User: Which surface of the target does this binder cover? The target is a DUF4440 domain-containing protein from Pseudomonadota, and the design is a 77-residue minibinder.

Target: MRANDIDSAAGREAIQALCNAVLDDFMAALNAHDAAGMDACMHFPHTRFAGRSIKVYQAPGDNPMDLFARLQAEDGWRYSRWESREVIQYNTDKAHVALSYTRYRADDSVIGVYESLYVMTCENGRWGIQARSSFGP

Starting binder: SSKSATDPLDPADRALLQEIAALTTEGIQYYKREVVRLRKEARKTGDEDTVRFGEAAKRLADKYAKPLAPILAKLAS

Co-folded model of the target and the binder:
Amino acid sequence: MRANDIDSAAGREAIQALCNAVLDDFMAALNAHDAAGMDACMHFPHTRFAGRSIKVYQAPGDNPMDLFARLQAEDGWRYSRWESREVIQYNTDKAHVALSYTRYRADDSVIGVYESLYVMTCENGRWGIQARSSFGP
Amino acid sequence: SSKSATDPLDPADRALLQEIAALTTEGIQYYKREVVRLRKEARKTGDEDTVRFGEAAKRLADKYAKPLAPILAKLAS
């Protein structure tokens, strides 16, 4: 009983669809370099674990805008795509989403495949990304 | 699949889907009200960045009507 609050295929399908809608908009905003669009997919305070580093963004606008420039300068990043997104634990207002995505260069060559765990919550009826845990910066 | 449209929901699944749908529906109304409130405040403060955030959040909440629709259809049958 501790691994999942709810064990229902119908419930999982519903939560998965709601989470996917947010994650689709998040990826579209990322690929458009749209900081306000990315913030709208989040809940705040927003916690990011990157490796062993913990950052807490208190409000919209606190996510660094230089992320896009750094990704481009370091690896030639142009866009990303979701490879997998799976709700592994949920209740009616919270979900743990195990996911992966591929980073691409402008010529569509692959930089790499990355895995993360997102904590998504429903606050004031809106699902959003409350926390992200990744293995690197 | 077409087969899931004819299967009756057991009472626990119905209650669960009802709760999920109710929360999402309340959110649509909440963000509608929030944008009105933020626009009024911006006329006083000039804070257009908070309005842009609220409008983006409302657009996202409105998009939830799409993934909510098959849930509502199950509840109506």

Expert: The binder's two helices lie across an alanine-rich helical face of the target and reach the neighbouring loops and strands. All structures and outcomes here are computed rather than measured, with each replacement's effect inferred from a predicted interface. Each mutant is made from the working design, the best so far, and compared with it.

User: Real talk, is p.Gly27Thr good or bad news for binding?

Expert: Bad news: predicted binding suffers greatly. Gly27, in the binder's first helix, just grazes target Asn124 and Gly125. With threonine, the binder cannot be placed reliably. Glycine has no side chain, so it probably lets the helix approach this loop closely.

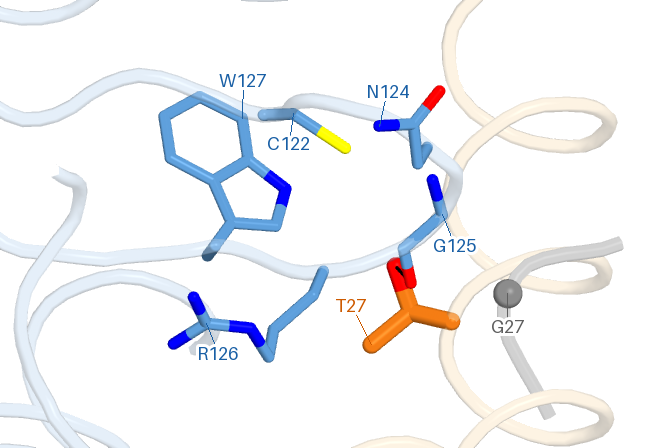
The p.Gly27Thr site, with the old residue gray, the new one orange and target residues, including Asn124 and Gly125, blue. In every panel, a dashed line is a polar contact in that particular model; some don't hold up in repeat predictions, and the text doesn't count them.

User: Would you keep the p.Leu16Tyr mutant or drop it?

Expert: Drop it; modelled binding weakens. Leu16, in the first helix, rests against target Ile6 and Gly11. Tyrosine keeps both, reaches target Tyr90 and hydrogen-bonds to the backbone of Asn91 and Thr92. However, binder Ile20, Leu60 and Pro67 each lose some packing, suggesting that accommodating the ring disturbs the fit elsewhere.

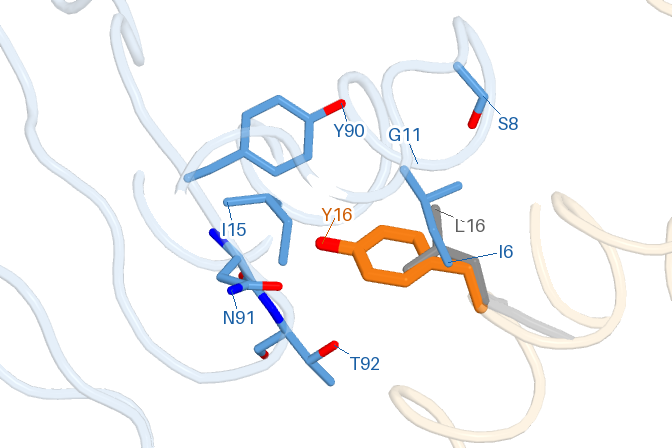
The p.Leu16Tyr site with target Ile6, Gly11, Tyr90, Asn91 and Thr92.

User: If p.Ala56Val goes into the binder, is the complex more or less stable?

Expert: Far less stable, by prediction. Ala56, in the second helix, only brushes target Ala36 and Ala40. Valine packs against Ala40, but binder Tyr31 loses its hydrogen bond to target Arg126, and binder Asp13 its contact with target Ala10. The branched side chain may shift the binder, and valine also suits helices less well.

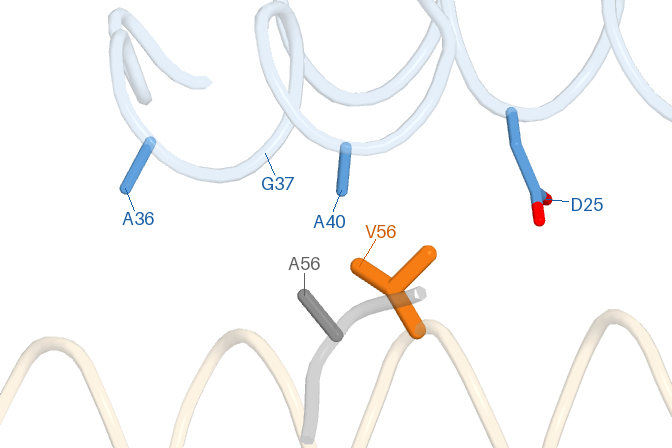
The p.Ala56Val site with target Ala36 and Ala40.

User: What does p.Tyr30Trp do to affinity for the target?

Expert: It raises predicted affinity, so this becomes the working design. Both rings lie against target Asn124 from the first helix, and tryptophan's broader face may cover it better. Elsewhere, binder Ile20 gains contact with target Ala14, and binder Tyr64 trades packing against target Trp127 for Leu18.

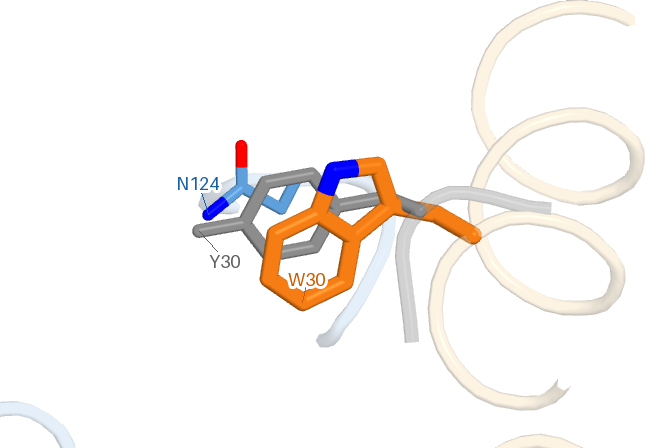
The p.Tyr30Trp site with target Asn124.

User: What's the news for binding with p.Ile20Asn?

Expert: Bad: computed binding falls sharply. Ile20, in the first helix, nestles against target Ala14, Ile15 and Thr92, whereas the mutant has no dependable binding arrangement. Burying a polar amide in this largely nonpolar patch probably costs hydrogen bonds to water without replacing them.

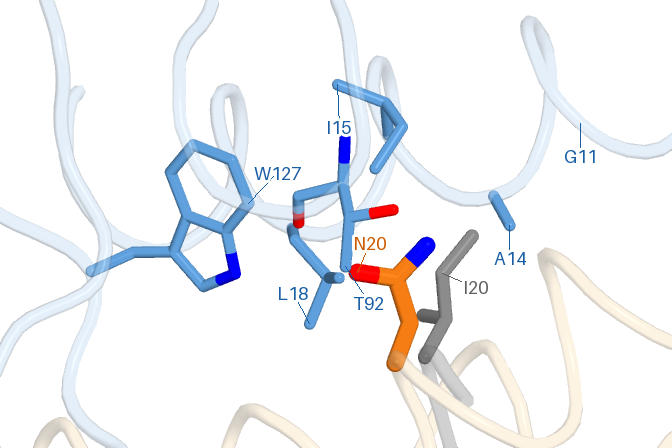
The p.Ile20Asn site with target Ala14, Ile15 and Thr92.

User: Is p.Ala57Phe one to keep or drop?

Expert: Keep it; predicted binding improves, and it joins Trp30 in the working design. From the second helix, alanine scarcely reaches target Ala40 and Arg126, while phenylalanine packs against both, apparently filling spare room. Binder Trp30 now meets target Arg126 too, and binder Leu23 and Glu26 gain contacts with the adjacent target loop. The gain comes despite losing binder Tyr31's hydrogen bond, so that loss alone is unlikely to explain p.Ala56Val.

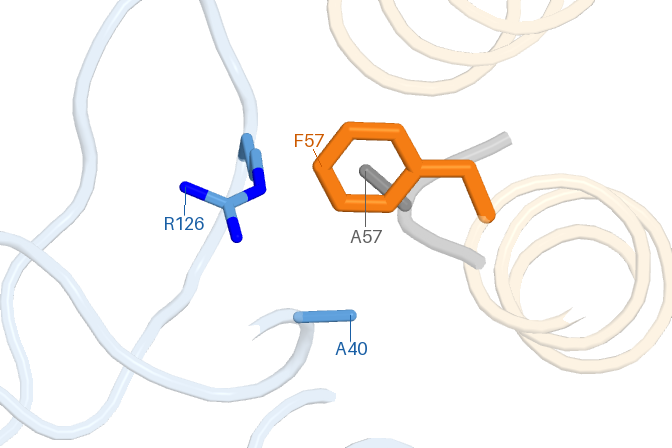
The p.Ala57Phe site with target Ala40 and Arg126.

User: Would p.Trp30Leu make the complex more or less stable?

Expert: Much less stable, as modelled. Tryptophan lies against target Asn124 and Arg126, but leucine reaches only Asn124, and binder Leu23 loses contact with target Gly125. Taken with the tyrosine result, this suggests that the position rewards a broad aromatic surface more than simple greasiness.

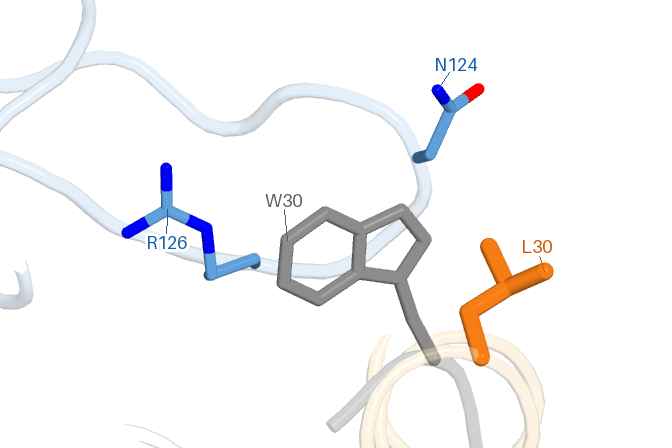
The p.Trp30Leu site with target Asn124 and Arg126.

User: A basic question: what does p.Ile71Leu do to affinity?

Expert: It leaves predicted affinity about the same, so Ile71 stays. This second-helix isoleucine touches target Ala14, while leucine, equal in size but differently branched, makes no consistent target contact. That touch seems dispensable.

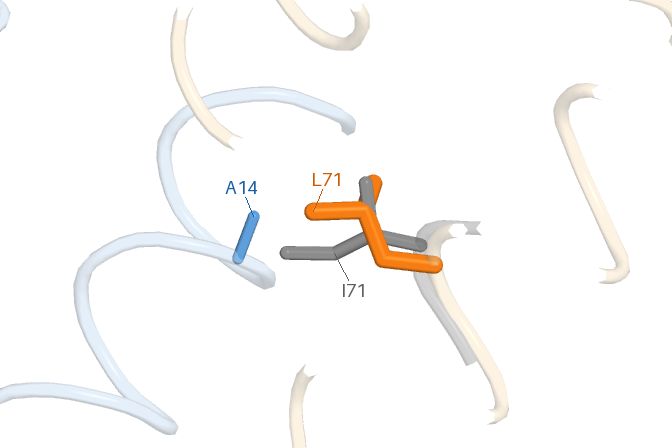
The p.Ile71Leu site with target Ala14.

User: Is p.Ile71Phe good or bad news for binding?

Expert: Bad news: expected binding drops steeply. Phenylalanine keeps the contact with target Ala14 and adds Glu13, yet binder Leu23, Lys63 and Pro67 lose packing against target Gly125, Ala21 and Leu18, respectively. Since leucine is tolerated, the likely problem is a bulky ring nudging the binder out of position.

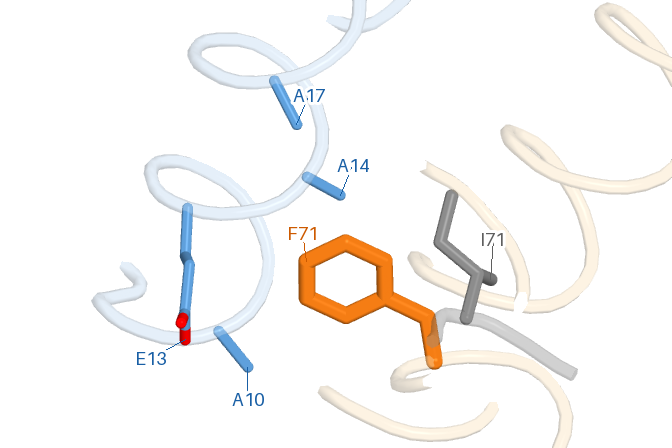
The p.Ile71Phe site with target Glu13 and Ala14.

User: Would you keep or drop p.Lys74Asn?

Expert: Either way; computed binding hardly shifts, and the working design retains lysine. Near the end of the second helix, Lys74 forms a salt bridge with target Glu13. The shorter, uncharged asparagine finds no lasting partner. The bridge apparently contributes little, as is common for charge pairs exposed to water.

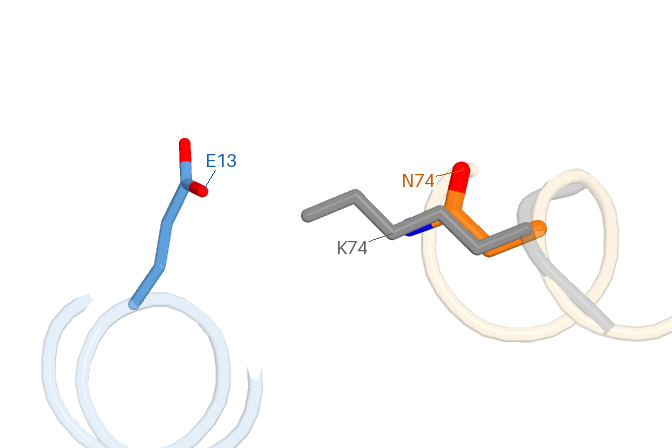
The p.Lys74Asn site with target Glu13.

User: With p.Arg52Tyr in the binder, is the complex more or less stable?

Expert: About equally stable in the prediction, so Arg52 stays. This second-helix arginine skims target Asp34 and Ala36, and tyrosine skims only Ala36. Neither engages the target much, which may explain why swapping a charge for a ring matters so little.

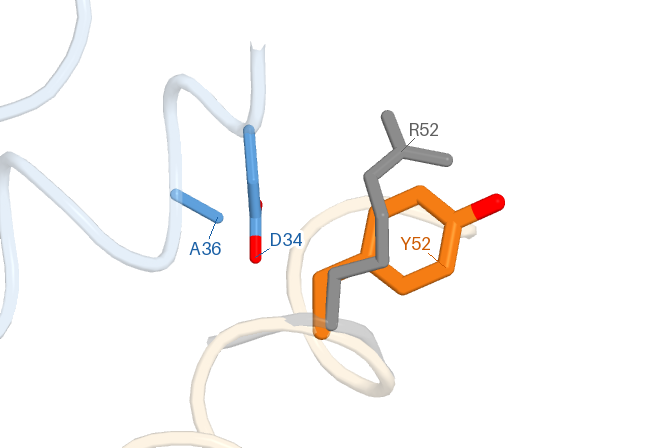
The p.Arg52Tyr site with target Asp34 and Ala36.

User: How does p.Gly27Leu affect affinity?

Expert: It greatly reduces predicted affinity. Glycine sits just within reach of target Asn124, Gly125 and Arg126, and with leucine no trustworthy placement emerges. Polar threonine and nonpolar leucine fare alike, which points to a lack of space.

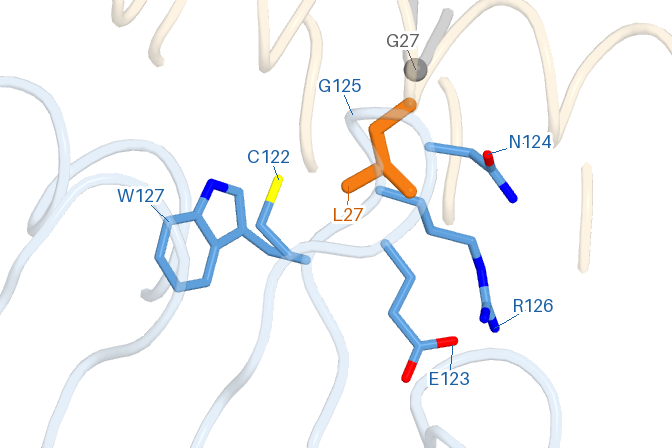
The p.Gly27Leu mutant laid onto the working design's pose, with target Asn124, Gly125 and Arg126.

User: Real talk, what kind of news is p.Lys63Tyr?

Expert: Bad news: modelled binding suffers. Lys63, in the second helix, lies against target Ala21 and Asp25 and forms a salt bridge with the latter. Tyrosine keeps the packing and adds target Asp24, but brings no positive charge to this acidic patch. That probably accounts for the loss, even though binder Arg59 now pairs with target Asp25.

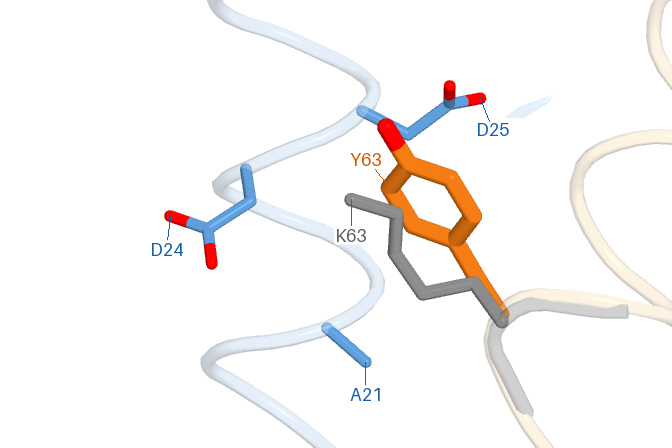
The p.Lys63Tyr site with target Ala21, Asp24 and Asp25.

User: Do you keep the p.Glu19Ala mutant or drop it?

Expert: Either would do; predicted binding holds about level, and Glu19 remains. This first-helix glutamate packs against and hydrogen-bonds to target Thr92, which alanine hardly reaches. The bond may be worth little more than those both partners can make with water.

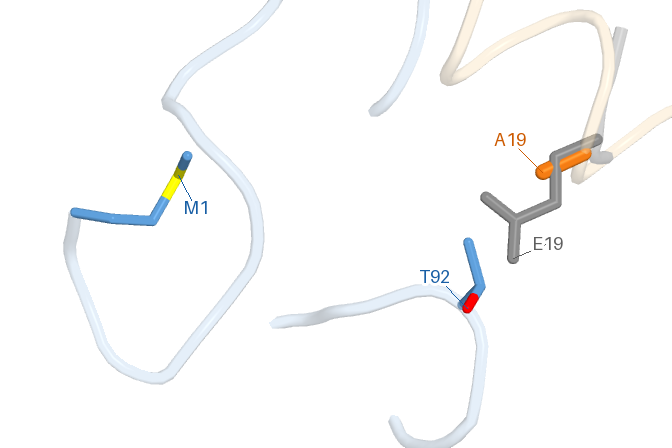
The p.Glu19Ala site with target Met1 and Thr92.

User: If p.Lys74Arg goes in, does the complex gain or lose stability?

Expert: It is predicted to be about equally stable, so lysine stays. Arginine preserves the charge but gives up the salt bridge to target Glu13 and merely brushes Ala10. As with asparagine, binder Phe57 also loses contact with target Arg126 at no evident cost.

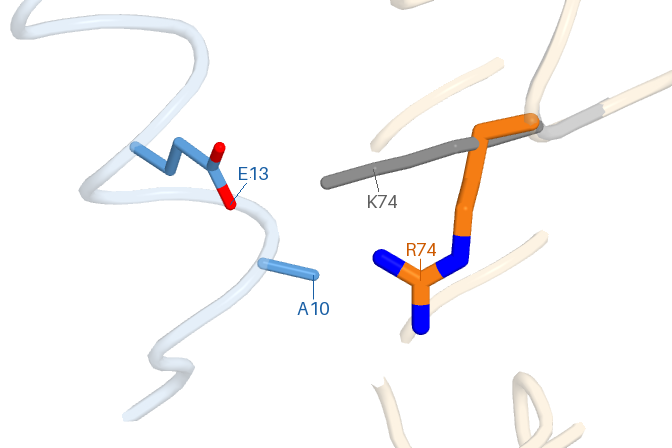
The p.Lys74Arg site with target Ala10 and Glu13.

User: What does p.Pro67Ile do to affinity?

Expert: It raises computed affinity and enters the working design. Both residues sit against target Ala17 and Leu18 from the second helix, and some contacts elsewhere disappear, including binder Arg59's salt bridge to target Asp34. The contacts therefore don't explain the gain. Possibly isoleucine steadies the helix by supplying the backbone hydrogen bond that proline cannot donate.

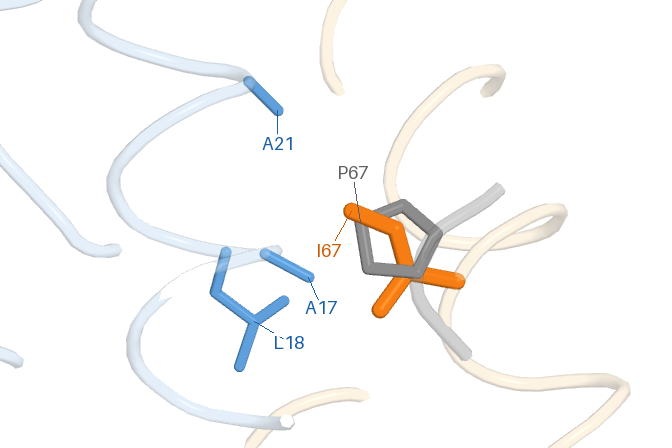
The p.Pro67Ile site with target Ala17, Leu18 and Ala21.

User: Which design comes out best overall?

Expert: The one carrying p.Tyr30Trp/p.Ala57Phe/p.Pro67Ile. It is predicted to bind far better than the starting design, with a confidently modelled interface.

Final binder: SSKSATDPLDPADRALLQEIAALTTEGIQWYKREVVRLRKEARKTGDEDTVRFGEAFKRLADKYAKILAPILAKLAS

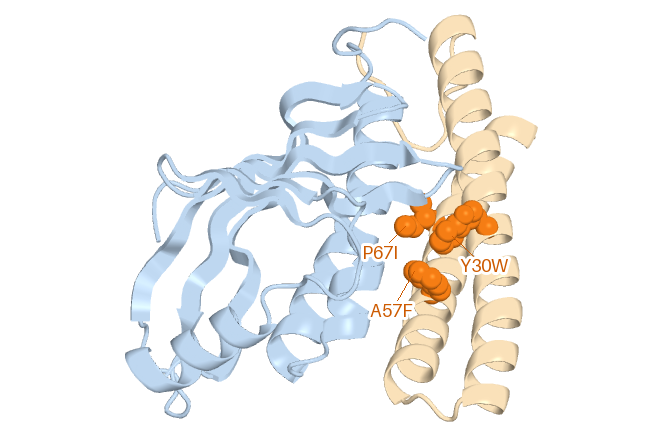
The whole final complex, with the target pale blue, the binder pale orange and the side chains of p.Tyr30Trp/p.Ala57Phe/p.Pro67Ile as orange spheres.

User: So what does this target want from a binder?

Expert: The predictions favor nonpolar side chains sized to the available space. On the binder's first helix, that means Leu16 against target Ile6 and Gly11, Ile20 against target Ala14 and Ile15, and a broad Trp30 ring over target Asn124 and Arg126. They also favor binder Gly27, whose backbone hydrogen-bonds to that of target Asn124 in the final model.

On the second helix, they favor a small Ala56 beside an aromatic Phe57 at target Ala40, a positive Lys63 at target Asp25, and Ile67 over target Ala17 and Leu18. Binder Asp13, Phe53, Leu60 and Tyr64 also contact the target, though no mutant tests them. Binder positions 19, 52 and 74 tolerate the replacements tried, and position 71 accepts leucine.

The predictions argue against added bulk at binder positions 27 and 56, aromatic rings at 16 and 71, a polar residue at 20, a smaller aliphatic one at 30, and trading the charge at 63 for a ring.